Tuning a minibinder against an SRPBCC family protein

The target is an SRPBCC family protein from a Solirubrobacterales bacterium: MRTFTAHATAASGPHEVVQLLTDPDAIARWAPIPFEVLELDKRQLYPGATVRVRGQLAGQSAEFSVHVLEVSDERLTLVAQGPISIDVEYQLAPARGGSAIRASVSVLGHGLIGRLLAKATEALLAAGALQSSLNRLASQPQTAIAA

The starting binder is a 75-residue miniprotein: MDFDFRDDLSDEDRRFLRIYAAAFREFVRDYRREAEENGMDEEDFIEELIEAAEIFFGRFISAEDALEFVRLFLR

The site is a largely hydrophobic helical stretch of the target, from L112 to L124, with two positive residues, R115 and K119. Beside it lie A58 and G59 in a loop and Q60 in a strand. The binder meets this surface with its first two helices. Every structure and binding effect here is computed, and none is measured.

Each round mutates the best design so far, called the parent sequence. Mutations are always in the binder.

Should we expect Y20→F to change binding? No, predicted binding stays about the same. Y20, in the first helix, hydrogen bonds to the target backbone at A58 and G59 and rests against A58 and A120. Phenylalanine loses the hydrogen bonding but keeps the packing and reaches L124, which may compensate. The parent keeps Y20.

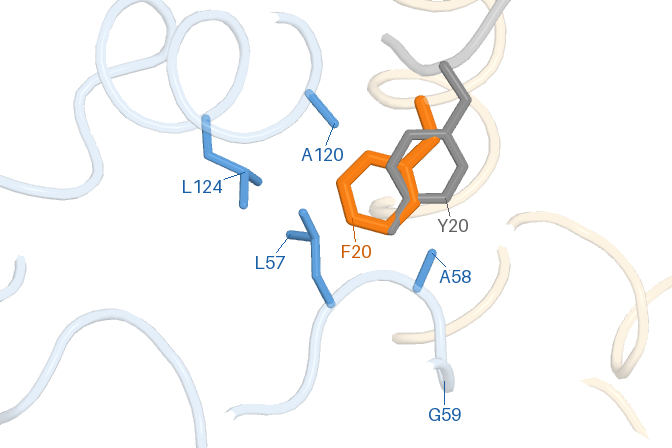
Y20→F near target A58, G59, A120 and L124, with the old side chain gray, the new one orange and target residues blue. Only one of the repeated predictions is pictured each time, with dashes for its possible hydrogen bonds; some don't hold up in repeat predictions, and the text doesn't count them.

How does I55→F affect the favourability of binding? In the prediction, hardly at all. Both side chains lie against the target's I113 from the second helix. The backbone hydrogen bond to target Q60 disappears while binder A52 picks up target L112, apparently an even trade. I55 stays.

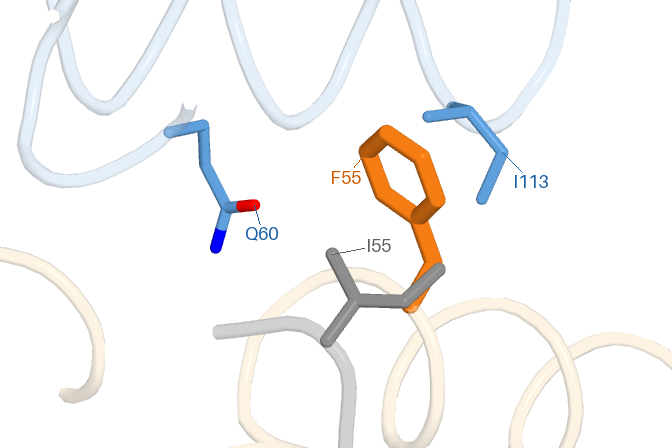
I55→F with target Q60 and I113.

What does E26→D do to the interaction? Nothing notable in the model. E26, in the first helix, only grazes the target's K119, and the shorter aspartate makes no lasting contact. There was probably little to lose, and the parent is unchanged.

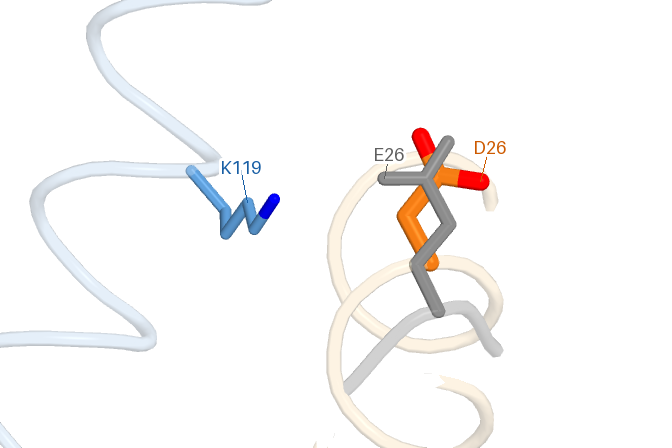
E26→D with target K119.

Should F24→E with E48→L leave binding intact? No, predicted binding worsens. In the parent, F24 in the first helix sits on the target's L116, and E48 in the second touches L112. The variant cannot be placed reliably, so its contacts are unknown. A charge against leucine is a plausible cost, but the mutations cannot be separated, and both are dropped.

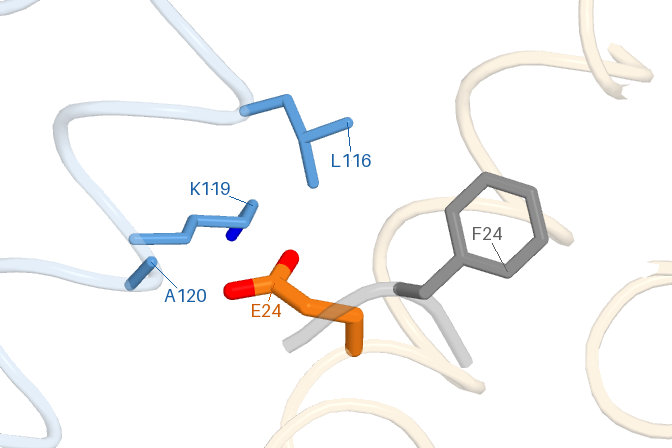
F24→E, laid onto the parent's pose, with target L116, K119 and A120.

How favourable is binding after A23→E and F24→L? Less so, by prediction. The parent's A23, in the first helix, nestles against target K119 and A120, with F24 next door on L116. Again no dependable bound arrangement emerges. Glutamate may crowd its spot, or leucine may cover L116 less well than a ring. Neither is kept.

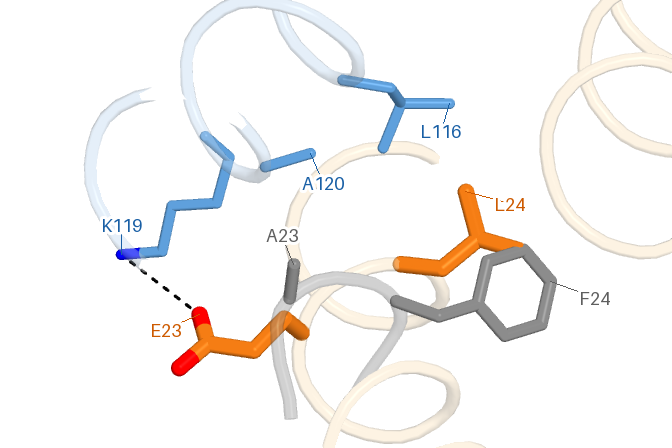
A23→E and F24→L with target L116, K119 and A120.

What happens to the interaction with A52→F? It is predicted to hold about steady. A52, in the second helix, just brushes the target's I113 and L116, whereas phenylalanine leans on L112 and I113. The added hydrophobic contact brings no clear gain, so A52 remains.

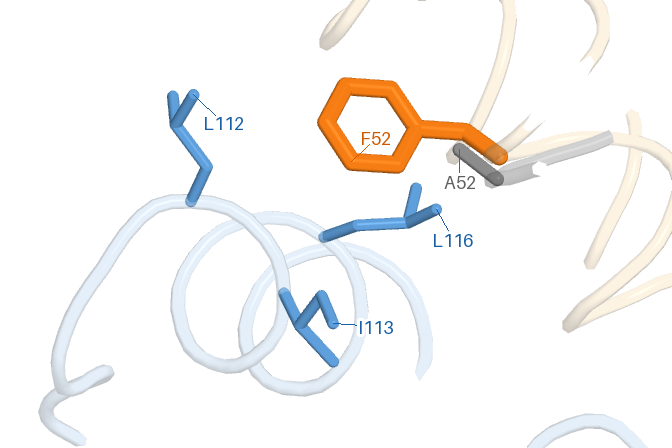
A52→F with target L112, I113 and L116.

Would D30→Q with E48→I alter binding? Yes, for the worse in the model, which leaves the variant's position uncertain. The parent's D30, in the first helix, forms a salt bridge with target K119 that neutral glutamine cannot make. That is a likely cost, although replacing E48 beside target L112 could also matter. Both mutations are discarded.

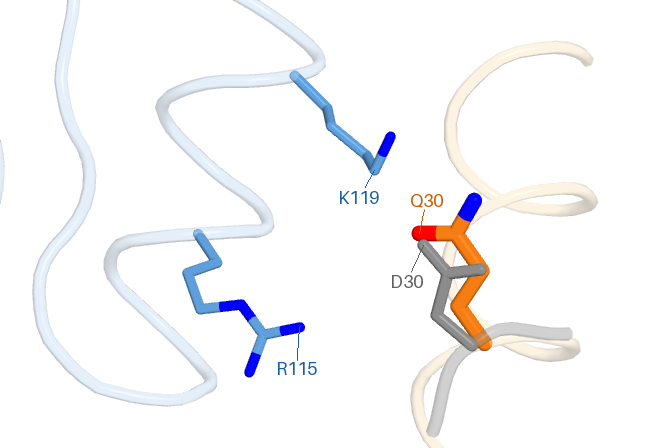
D30→Q with target R115 and K119.

Where do F16→L and I55→W take the favourability of binding? Up, in the prediction. In the first helix, leucine keeps only a faint trace of F16's contact with target L124. Tryptophan retains the backbone hydrogen bond to Q60 and spreads from I113 onto Q60 and L117, while binder F56 gains target A120. The broad indole seems the likelier contributor, perhaps reaching surface that F55 did not, but neither mutation is tested alone. Both enter the parent sequence.

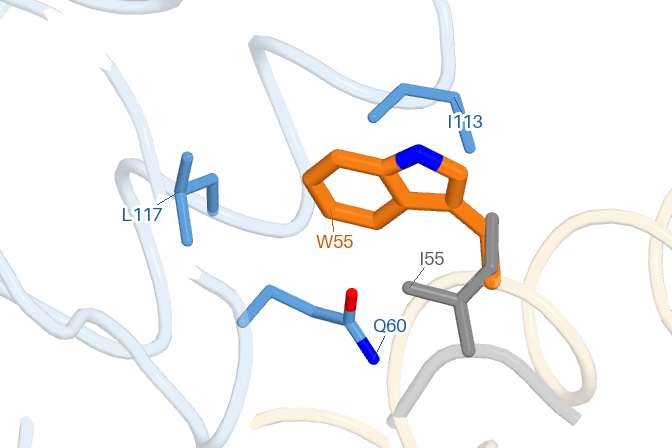
I55→W with target Q60, I113 and L117.

What does A23→L do to the interaction? It loosens the predicted interaction greatly, leaving no trustworthy pose. Alanine fits closely against the target's K119 and A120, and a larger side chain probably holds the helices apart. That reading also fits the earlier variant carrying A23→E. The parent keeps A23.

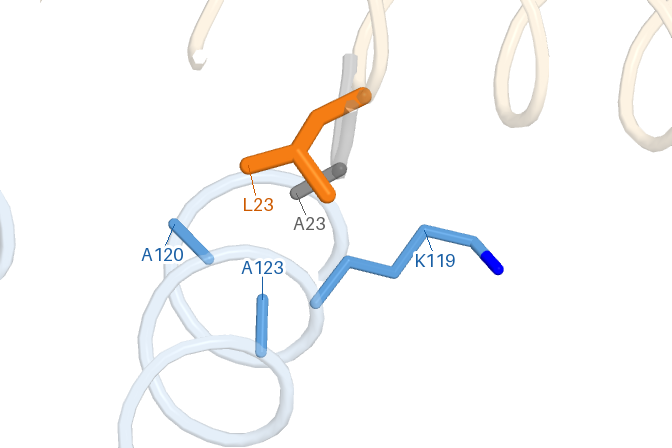
A23→L with target K119, A120 and A123.

Should we expect S10→T with Y20→K to change binding? Yes, predicted binding improves. Position 10 is in a loop and stays clear of the target. K20 gives up tyrosine's contacts with target A120 and L124, but still touches A58, still hydrogen bonds to its backbone, and adds a hydrogen bond to Q60. Binder L16 also takes up contact with A58 as F56 leaves it. A flexible donor may suit this polar edge, though T10 could contribute indirectly. Both are carried forward.

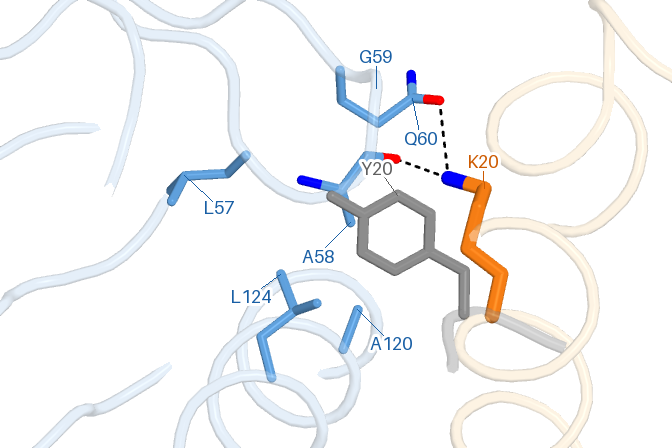
Y20→K with target A58, G59, Q60, A120 and L124.

How is binding affected by K20→R, F24→W and F56→V together? It is predicted to become far less favourable, with no reliable pose to inspect. In the parent, K20 bonds to target A58 and Q60, F24 covers L116, and F56 in the second helix spans Q60, L116 and A120. Enlarging one ring while removing the other may spoil the fit around L116, and arginine may not fit where lysine does. No single mutation can be blamed, and all are dropped.

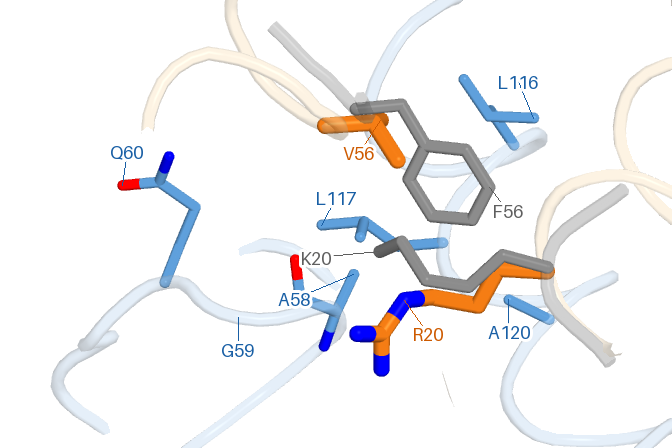
K20→R and F56→V with target A58, G59, Q60, L116, L117 and A120.

What does E34→S do to the interaction? It tightens it, according to the model. This first-helix position swaps a salt bridge with target R115 for a hydrogen bond to the same residue. Binder A52 gains target L112 and W55 gains L116, while K20 stops packing against A58. Exposed salt bridges are often worth little, and the smaller serine may let the helices settle more snugly. S34 joins the parent.

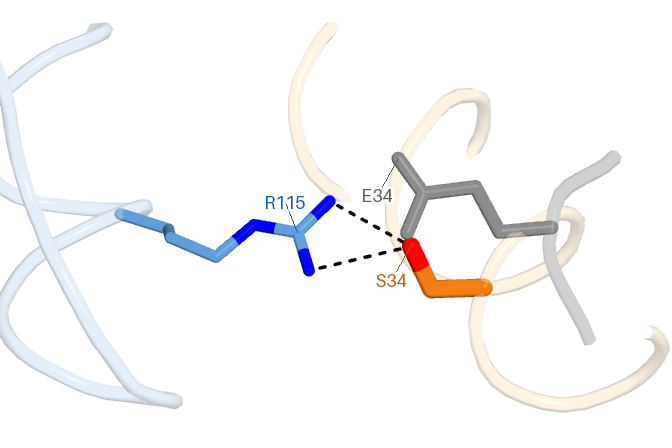
E34→S with target R115.

Will A52→Y leave binding intact? No, predicted binding becomes much worse. Alanine touches target L112, and tyrosine touches both L112 and I113. However, binder S34 loses its bond to R115 and E48 loses L112, even as I19 gains target A123 and E26 gains K119. Phenylalanine was tolerated here in an earlier parent, so size alone is an incomplete explanation. The hydroxyl, or tighter space now that W55 is present, may shift the binder. A52 stays.

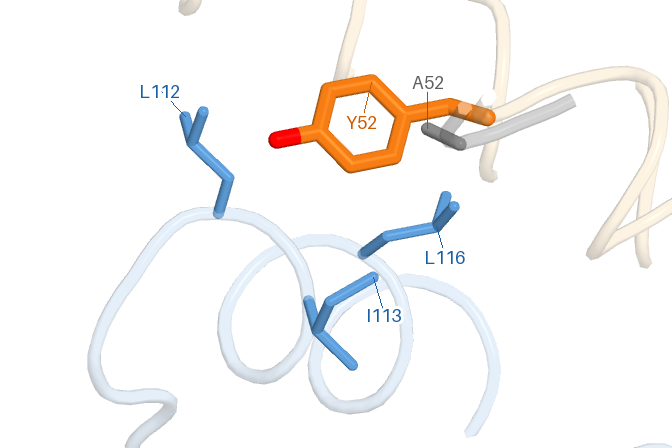
A52→Y with target L112, I113 and L116.

How does the favourability of binding respond to L16→D and F56→Y? The prediction has it going down. Aspartate abandons leucine's contact with target A58. Tyrosine still covers L116 and A120 but loses both the packing and the backbone hydrogen bond at Q60. Binder I19 also slips off target L124 and A23 off K119, although D30 gains packing there. Either added polar group could be unsettling a hydrophobic contact, and neither is kept.

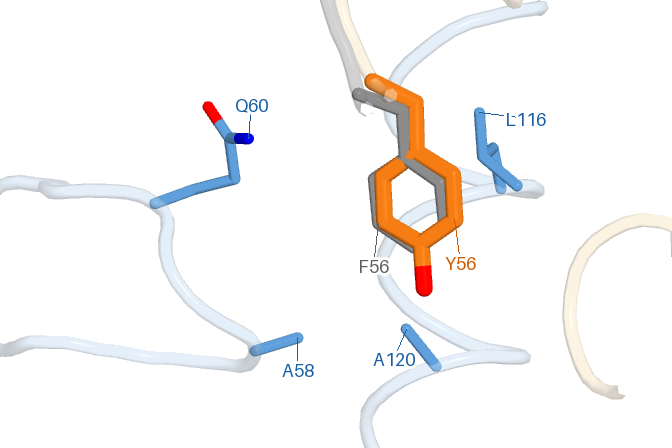
F56→Y with target A58, Q60, L116 and A120.

What do R6→K, A22→P and N38→R do to the interaction? They are predicted to tighten it. Position 6 lies in a loop and the others in the first helix, and none makes lasting contact with the target before or after. The contacts do not explain this result. Proline usually disturbs a helix, so a change in binder shape is conceivable but unproven. All three pass into the parent.

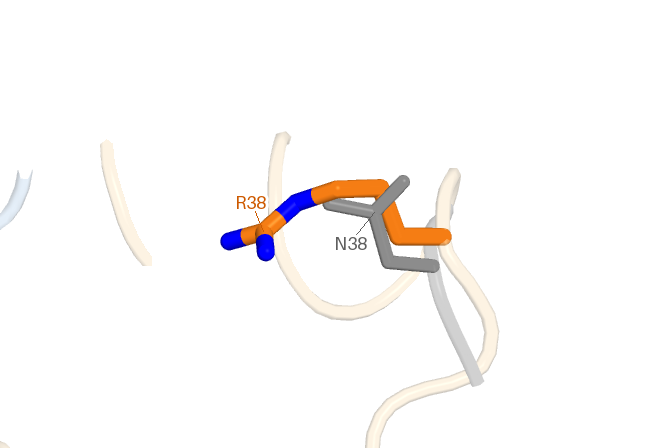
N38→R, with no target residue close enough to be drawn.

Should R14→L with Y31→E change binding? Not appreciably, the model says. Both are in the first helix, where position 14 stays off the target. Y31 lies against target L112 and R115, whereas glutamate forms a salt bridge with R115, and binder S34 loses its hydrogen bond to that arginine. The gains and losses appear to cancel, and the parent stands.

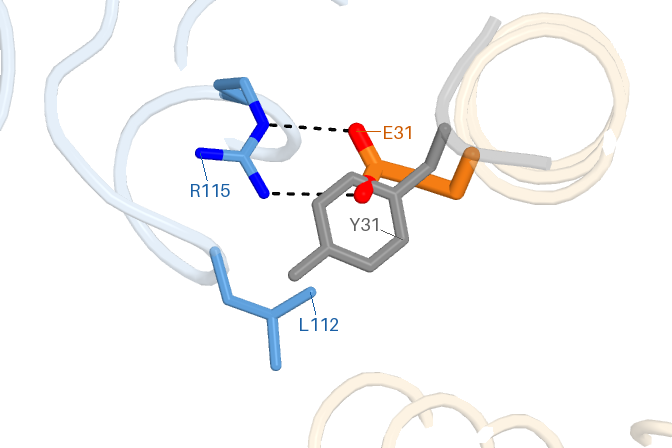
Y31→E with target L112 and R115.

How does Y31→E alone affect the favourability of binding? It is essentially unaffected in the prediction. The salt bridge with target R115 again replaces tyrosine's packing and S34's bond, and binder A52 also loses target L112. This suggests R14→L was not masking a benefit. Y31 is retained.

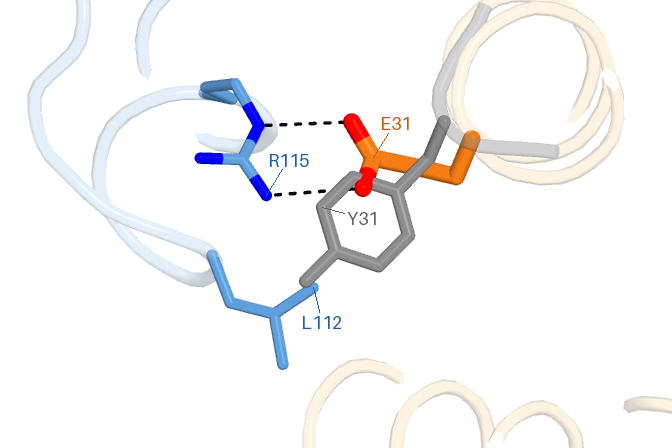
Y31→E as a single mutation, with target L112 and R115.

What does M1→S do to the interaction? The modelled interaction holds. Neither residue engages the target from the binder's N-terminal loop, so little effect is unsurprising. M1 stays.

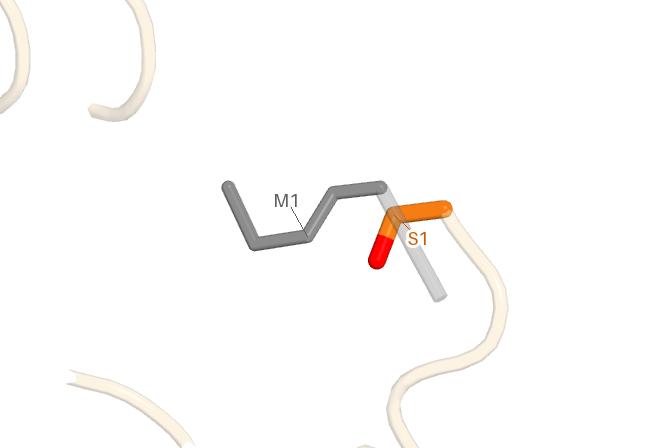
M1→S, with no target residue close enough to be drawn.

The best design overall carries R6→K, S10→T, F16→L, Y20→K, A22→P, E34→S, N38→R and I55→W. It is predicted to bind far better than the start, and its interface is modelled with confidence.

Its sequence is: MDFDFKDDLTDEDRRLLRIKAPAFREFVRDYRRSAEERGMDEEDFIEELIEAAEWFFGRFISAEDALEFVRLFLR

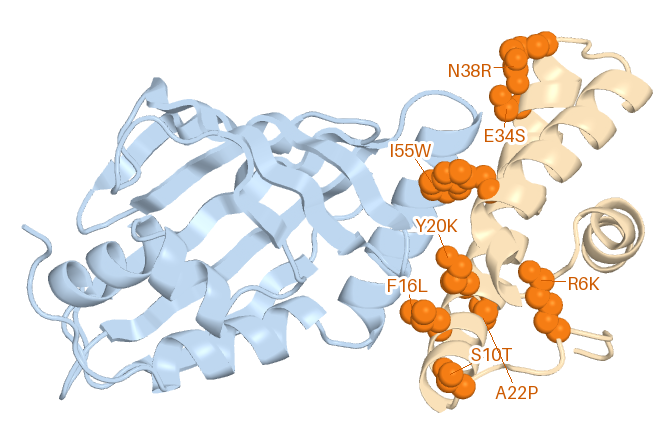
The final complex, with the target pale blue, the binder pale orange and side chains that differ from the start as orange spheres.

So what does this target want? The predictions favor broad hydrophobic cover of its helix. Binder F24, F27, W55 and F56 gather around target L116, with W55 extending to I113 and L117, and F56 to A120. Binder F27, Y31, E48, E51 and A52 surround target L112, while L16 and I19 meet A58 and L124. Of these, F27, I19 and E51 are never varied, so their roles rest on modelled contacts alone.

Around the rim, the predictions favor polar partners: K20 for the target's A58 backbone, the F56 backbone for Q60, D30 for K119, and a small S34 for R115. Position 31 accepts either tyrosine or glutamate.

The clearest things to avoid are bulk at binder position 23 and tyrosine at 52, where alanine is the safe choice in both cases. Replacing F24, F56, D30 or E48, or putting a charge at 16, also goes with weaker predicted binding, though only ever alongside other mutations.